The target was an OmpR/PhoB-type domain-containing protein from Bacteroidota, and the sequence used may represent a single domain of it. Its site was a mostly helical surface where exposed aromatic side chains lay among several arginines.

Target sequence: MSFQIGQSTYVIEQRTLFIKDKEGIKLTPREAALFEFLLEHKNDIVTREAVLQKIWSQTDYFAGRSMDVYINRLRNHLKQDASITIHSIRSLGYRLED

Starting minibinder, 79 residues: SKEYREFLLELIREKLDIVLELVKEGKPEEARRLYEEAKEEFKRVFKGEPPTEESDRLVKYFVKVFDKLEEEEEKERRQ

Backbone model:
């Protein structure tokens, strides 16, 4: 099953992101879980707490620091498609937009 | 002290090196146990202190190690 995001395509079964339909970027299981959660709520805010509970099952300091690393990695994966943005919503959470 | 904290961070890093070796040896249950131990040690050392360059680098290493561990665990569940 594939989803259109911006000018790009995500194939769920392969955990593979085709930026502007070019060569695929394979996501790790944790990256894919995070991206799919943001994609499920596209254009809506997901709070830090909601992401941590859903993906990490914990909201402690370590989980938060780890989430920040994964968000940055997803941004780097998406950066060649300027129509896609993961916004940090100050002190609240994130919003994936296209 | 800063020197003592850096020493503890290095011990944690060495433990994560061992976790990676256990993953390569096909021992994901032992690797998971040691990974979780390293994570608890990190939490004790910092107790919610502000990030530093050293702790940021270690968190990035935790993430890298976690990805390798999770991939190995997933592979074994499918077999």
């Amino acid at each position: 099953m594939s989803f259109q995001i911006g000018q790009s395509t995500y194939v769920i079964e392969q955990r593979t992101l085709f930026i502007k339909d070019k060569e695929g970027i394979k996501l790790t299981p944790r990256e894919a879980a995070l991206f799919e959660f943001l994609l499920e709520h596209k254009n809506d805010i997901v709070t830090r707490e909601a992401v941590l509970q859903k993906i990490w099952s914990q909201t402690d300091y370590f989980a938060g620091r780890s989430m920040d690393v994964y968000i940055n990695r997803l941004r780097n994966h998406l950066k060649q498609d300027a129509s896609i943005t993961i916004h940090s919503i100050r002190s609240l959470g994130y919003r994936l937009e296209d | 002290s800063k020197e003592y904290r850096e020493f503890l961070l290095e011990l944690i890093r060495e433990k994560l090196d061992i976790v990676l070796e256990l993953v390569k040896e096909g021992k994901p249950e032992e690797a998971r146990r040691l990974y979780e131990e390293a994570k608890e040690e990190f939490k004790r050392v910092f107790k919610g202190e502000p990030p530093t360059e050293e702790s940021d680098r270690l968190v990035k290493y935790f993430v890298k190690v976690f990805d390798k561990l999770e991939e190995e665990e997933e592979k074994e569940r499918r077999q």

All structures and effects on binding were computed, and none was measured experimentally.

In the starting model, binder helix 2 gathered around target F62, while helix 3 ran from target R65 past V69 and Y70 to P29 and R15. Both chains had a phenylalanine numbered 62. Every swap below was made in the binder, and the starting design served as the first lead.

## Candidate 1

The swaps were K to S at position 39, F to L at 62, V to A at 63 and E to R at 74. Predicted affinity decreased sharply. Binder K39 and F62 had rested against target F62, V63 against target S66, V69 and Y70, and E74 had paired with target R15. The candidate could not be placed reliably, so thinner packing and charge repulsion were only inferred causes.

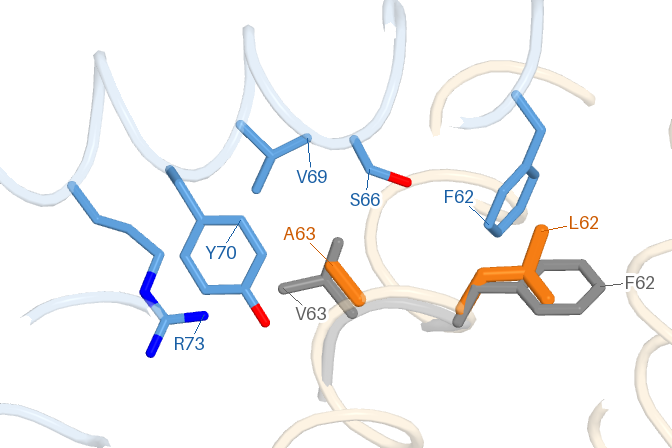
V to A at 63 and F to L at 62 are overlaid on the earlier pose near target F62, V69 and Y70, with old side chains gray, new ones orange and target residues blue. These views use one predicted model apiece and draw its polar contacts as dashes; the description keeps to bonds found in a majority of the models.

## Candidate 2

Changing E to D at position 49, V to E at 59, V to I at 63 and E to M at 74 greatly decreased predicted affinity. No dependable pose emerged. Methionine could not keep the salt bridge to target R15, and isoleucine may have crowded target S66, V69 and Y70. Glutamate also put a charge where valine had lain against target R65.

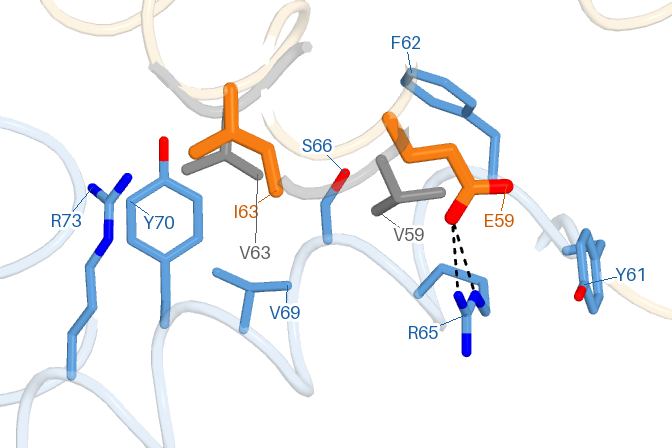
V to I at 63 and V to E at 59 appear with target R65, S66, V69 and Y70.

## Candidate 3

This candidate combined E to F at position 49, P to I at 51, F to I at 62 and F to M at 66. Predicted affinity fell far below that of the starting design, and its placement was uncertain. The original loop residues had touched target Y61 and R65, and the two helix 3 rings had met target F62 and R30. Either a reshaped loop or lost aromatic packing could have been responsible.

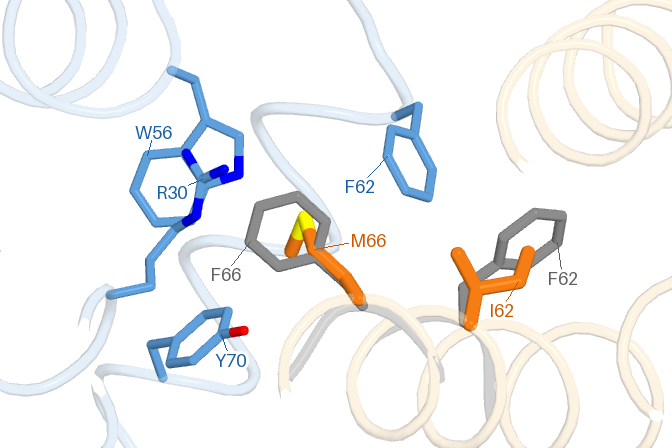
F to M at 66 and F to I at 62 are shown with target R30, F62 and Y70.

## Candidate 4

With I to V at position 18, F to Y at 42, D to E at 56 and V to I at 59, predicted affinity decreased. Binder E56 kept the salt bridge to target R65, and I59 reached target F62, but Y42 lacked the old contact with target Y61. Binder E49 also let go of target Y61, as did P51 and S55 of target R65, suggesting that even conservative swaps could unsettle the loop region.

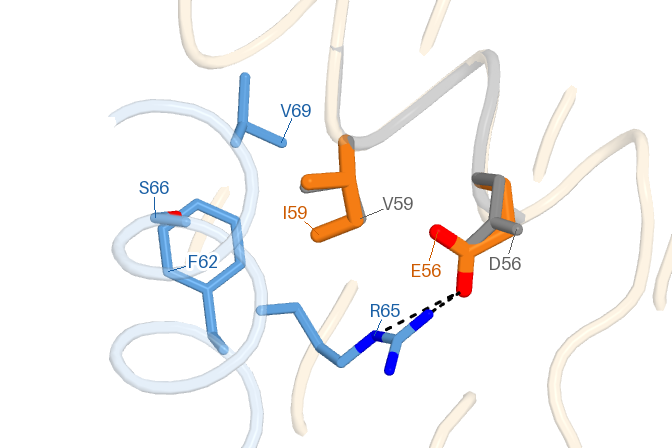
V to I at 59 and D to E at 56 are drawn beside target F62 and R65.

## Candidate 5

The swaps were Y to E at position 4, E to Q at 25, P to E at 51 and K to Q at 64. Predicted affinity increased, and all four were carried forward in the current lead. Like the proline before it, binder E51 lay against target R65, but its carboxylate added a salt bridge. The other three positions had no consistent target contact, making this loop swap the likeliest contributor, although it was not tested alone.

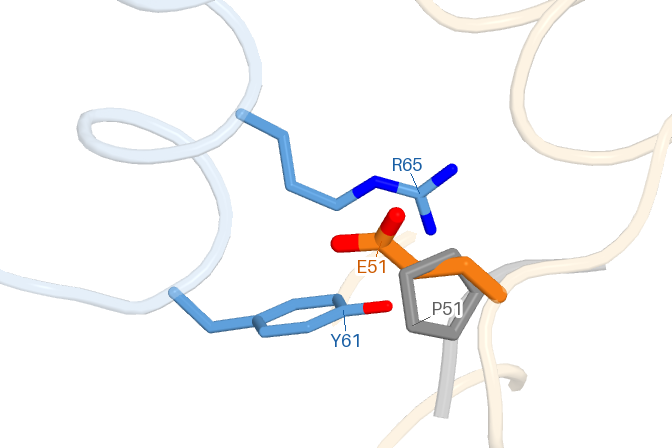
P to E at 51 is shown with target Y61 and R65.

## Candidate 6

Changing E to D at position 6, V to I at 59, F to L at 66 and R to A at 78 increased predicted affinity. This candidate became the current lead, with all four swaps retained.

One carbon larger than valine, binder I59 touched target F62 as well as R65, plausibly filling space between the ring and the arginine's stem. Binder F66 had leaned on target R30, whereas L66 only grazed target R30 and Y70, and binder E70 lost its hydrogen bond to the R30 backbone. Positions 6 and 78 had no lasting contact on either side of the change. Isoleucine offered the clearest explanation, though the same swap had not sufficed in candidate 4.

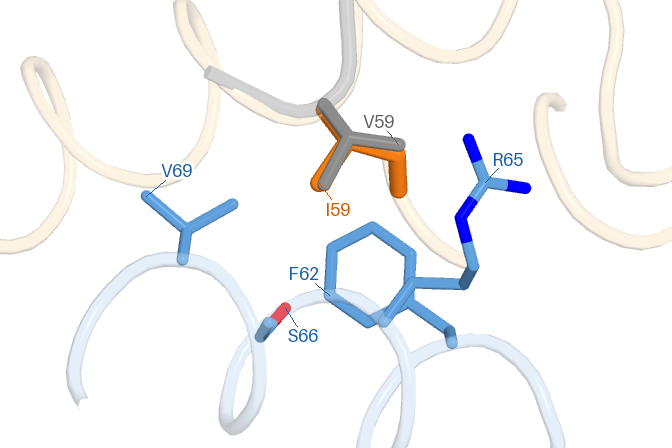
V to I at 59 appears among target F62, R65, S66 and V69.

## Candidate 7

This candidate carried K to R at position 39, K to L at 43, L to K at 66 and E to K at 71. The decrease in predicted affinity was large. Binder R39 took over the salt bridge to target D60 from position 43 and hydrogen-bonded to target Q58. However, K66 brought positive charge near target R30, while binder positions 70, 71 and 74 loosened or lost contact with target P29. The damage along helix 3 probably outweighed any gain.

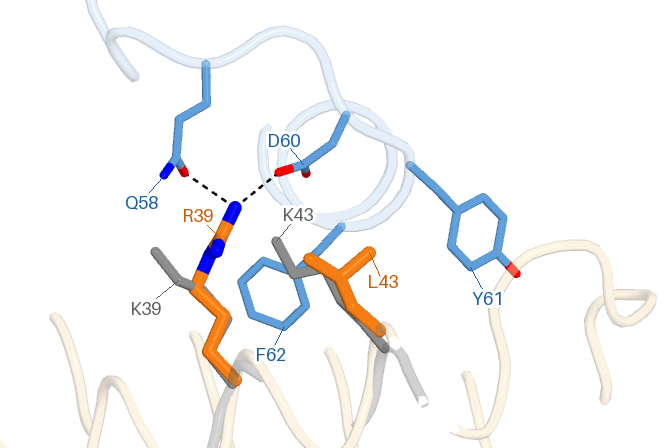
K to L at 43 and K to R at 39 are shown near target Q58, D60 and F62.

## Candidate 8

After swaps of K to E at position 43, S to G at 55, E to R at 70 and E to K at 74, predicted affinity dropped steeply. In the current lead, binder K43, E70 and E74 formed salt bridges with target D60, R30 and R15, respectively. Reversing those charges likely turned attraction into repulsion, and glycine lacked serine's hydroxyl for bonding to target R65. No trustworthy pose was available to confirm this.

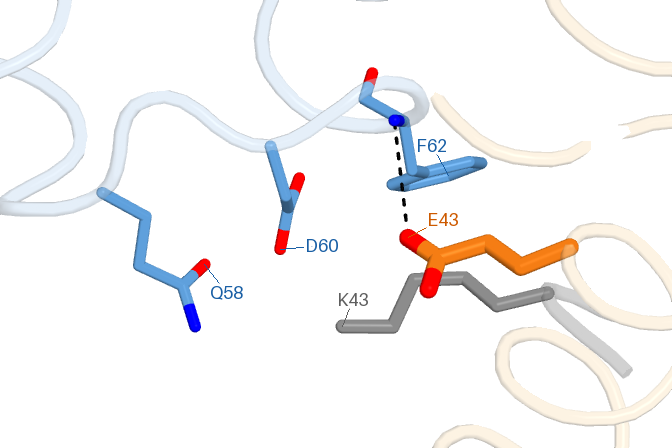
K to E at 43 is drawn with target Q58, D60 and F62.

## Candidate 9

The swaps were T to Q at position 52, S to G at 55, V to P at 63 and L to H at 66. Predicted affinity decreased greatly, leaving the binding geometry unresolved. Binder T52 and L66 had only brushed the target, but V63 had sat against target S66, V69 and Y70. Proline there, together with flexible glycine at 55, may have disrupted helix 3.

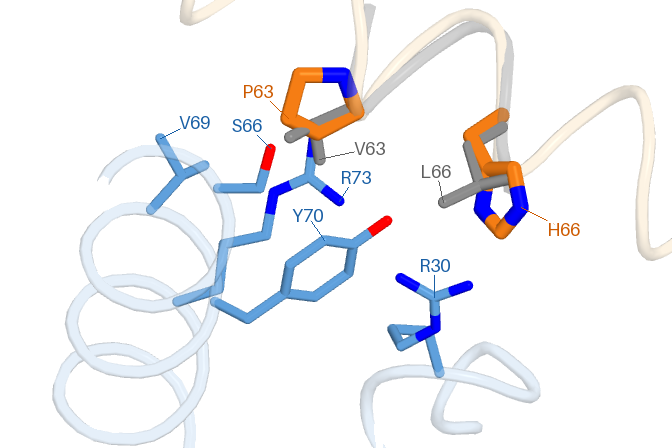
V to P at 63 and L to H at 66 appear with target R30, S66, V69 and Y70.

## Candidate 10

Combining S to P at position 55, I to M at 59, L to N at 66 and E to H at 70 sharply decreased predicted affinity. Binder M59 extended to target S66, and N66 stayed marginal. However, P55 gave up the hydrogen bond to target R65, and H70 kept contact with target P29 without the salt bridge to R30. Binder D67 also came near the similarly charged target E31. Extra packing apparently could not offset these polar costs.

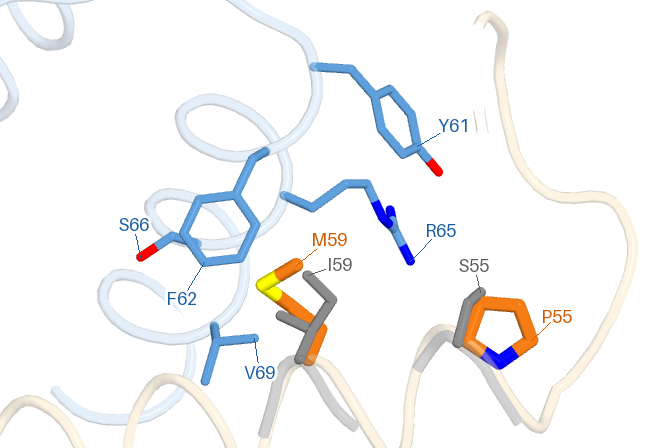
I to M at 59 and S to P at 55 are shown with target F62, R65 and S66.

## Candidate 11

This candidate had I to V at position 59, V to A at 63, D to H at 67 and E to Q at 70. Its predicted affinity decreased steeply, and it found no convincing pose. Binder D67 had hydrogen-bonded to target T28 and Y70 while pairing with R73, a role histidine seemed unlikely to fill. The other swaps shrank the nonpolar surface and removed the charge facing target R30.

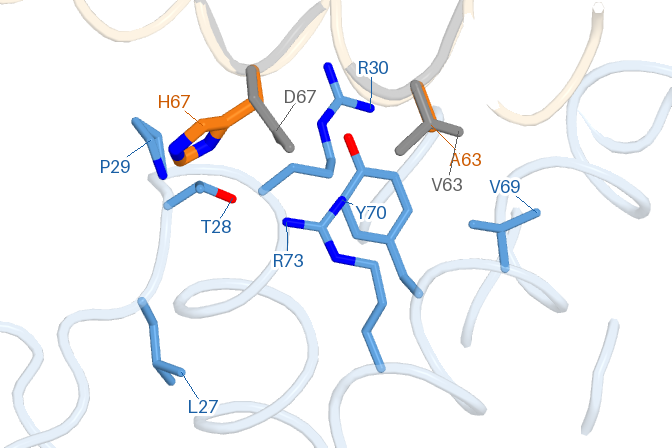
D to H at 67 and V to A at 63 are overlaid on the earlier pose beside target T28, V69, Y70 and R73.

## Candidate 12

The swaps were Y to R at position 35, F to L at 42, K to E at 60 and F to W at 62. A large decrease in predicted affinity followed. Binder F42 and F62 had both pressed against target F62, with Y35 at the fringe, while binder K60 had skimmed target V69. Removing one contacting ring and enlarging the other may have spoiled the fit, though the new contacts could not be established.

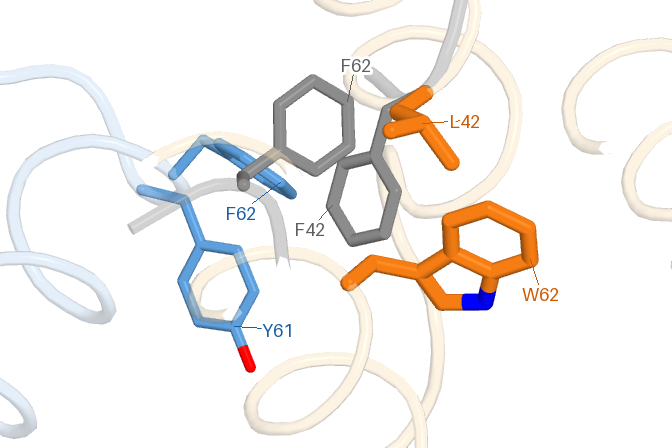
F to L at 42 and F to W at 62 are drawn with target Y61 and F62.

## Candidate 13

With E to P at position 51, D to Q at 56, E to R at 71 and E to A at 74, predicted affinity decreased heavily. Binder P51 lay against target Y61 instead of R65, and R71 only grazed target T28 and P29. Binder Q56 and A74 lost the salt bridges to target R65 and R15. Stripping acids from a face that met several arginines was the probable cause.

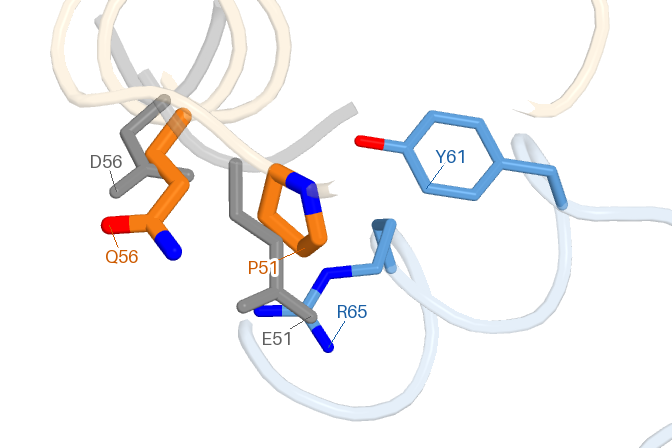
E to P at 51 and D to Q at 56 appear beside target Y61 and R65.

## Candidate 14

Swapping D to T at position 56, I to K at 59, E to R at 70 and E to N at 74 left predicted affinity far below that of the current lead. The replaced acids had paired with target R65, R30 and R15. The candidate's placement was unreliable, but in the old arrangement its new lysine and arginine would likely have been repelled by target R65 and R30.

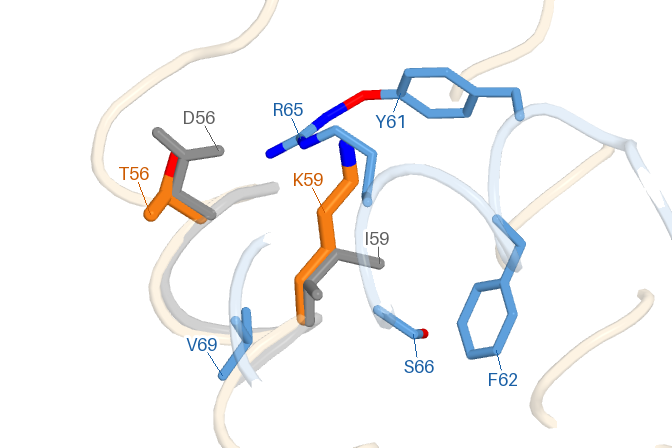
I to K at 59 and D to T at 56 are overlaid on the earlier pose near target F62 and R65.

## Candidate 15

This candidate combined K to H at position 39, T to Q at 52, I to Y at 59 and E to F at 71. Predicted affinity decreased sharply, with no clear binding mode. Tyrosine may have been too bulky for isoleucine's place against target F62 and R65. Rings also replaced the flexible binder K39 and E71, which had met target F62 and P29, so no single swap could be blamed.

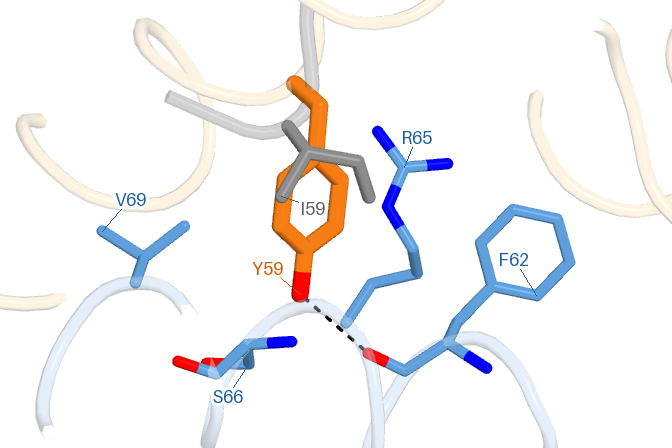
I to Y at 59 is shown among target F62, R65, S66 and V69.

## Candidate 16

The swaps were K to E at position 39, E to P at 51, K to A at 60 and A to R at 78. Predicted affinity decreased. Binder E39 still touched target F62, but P51 traded target R65 for Y61, and R78 placed positive charge near target R15. Binder E74 also slipped off target P29. Contacts gained elsewhere with target Y61 and Q58 seemingly did not compensate.

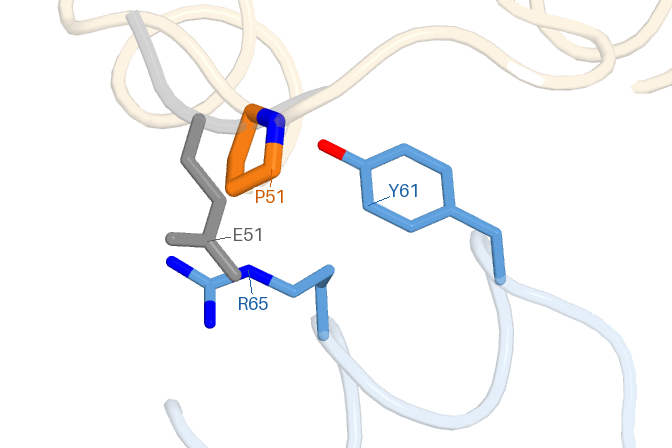
E to P at 51 is drawn with target Y61 and R65.

## Candidate 17

Changing I to V at position 59, V to I at 63, D to S at 67 and E to I at 74 produced a large decrease in predicted affinity. The complex was too uncertain to read contacts from. Neither serine nor isoleucine could supply the charge that had paired binder D67 and E74 with target R73 and R15, although altered packing at 59 and 63 may also have mattered.

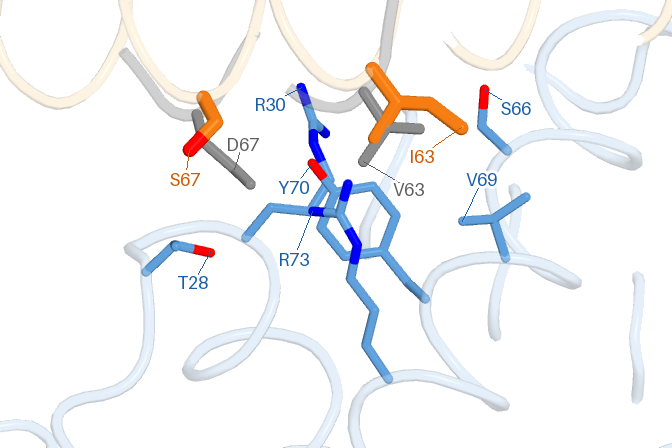
V to I at 63 and D to S at 67 appear with target T28, V69, Y70 and R73.

## Candidate 18

With K to R at position 39, E to P at 51, E to A at 74 and E to Q at 76, predicted affinity decreased. Binder R39 stayed on target F62, P51 again shifted from target R65 to Y61, and A74 lost the salt bridge to target R15. Candidate 13 shared the swaps at 51 and 74 but fell further, hinting that its changes at 56 or 71 carried an additional cost.

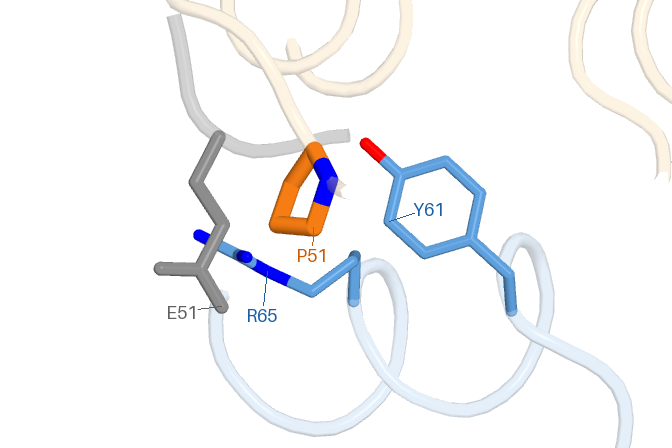
E to P at 51 is shown beside target Y61 and R65.

## The resulting design

Candidate 6 was the best design overall, with higher predicted affinity than the start. It held its own swaps and those of candidate 5.

Final sequence: SKEERDFLLELIREKLDIVLELVKQGKPEEARRLYEEAKEEFKRVFKGEPETEESDRLIKYFVQVLDKLEEEEEKERAQ

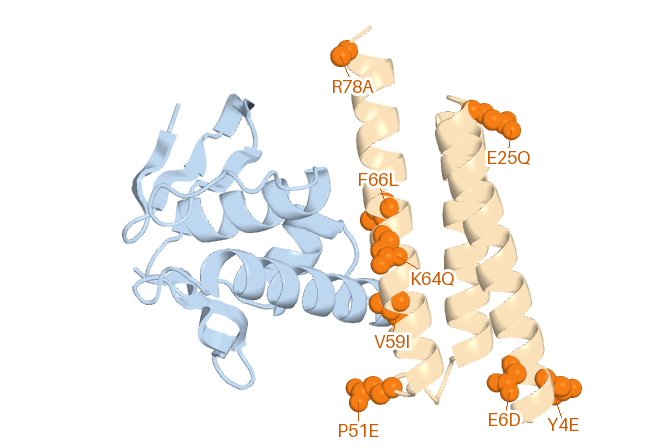
The whole final complex shows the target in pale blue and the binder in pale orange, with side chains changed from the start as orange spheres.

## What the predictions favored

Because swaps always came in groups, preferences at single positions remained inferences. The predictions favored a snug enclosure of target F62, built from phenylalanines at binder positions 42 and 62, the long side chains of K39 and K43, and isoleucine at 59. A compact valine at 63 suited target S66, V69 and Y70, while leucine could stand in for the ring at 66.

Around that center, they favored acids facing the target's arginines. Binder E51 and D56, helped by the hydrogen-bonding S55, met target R65. Binder D67 joined target T28, Y70 and R73, and binder E70 and E74 paired with target R30 and R15. Binder E71 rested on target P29, and binder K43 supplied the positive partner for target D60.

The changes to avoid, on these predictions, were neutralizing or reversing those charges, adding positive residues at 59, 66, 71 or 78, resizing the side chains at 42, 62 and 63, returning proline to 51, and putting proline or glycine into helix 3.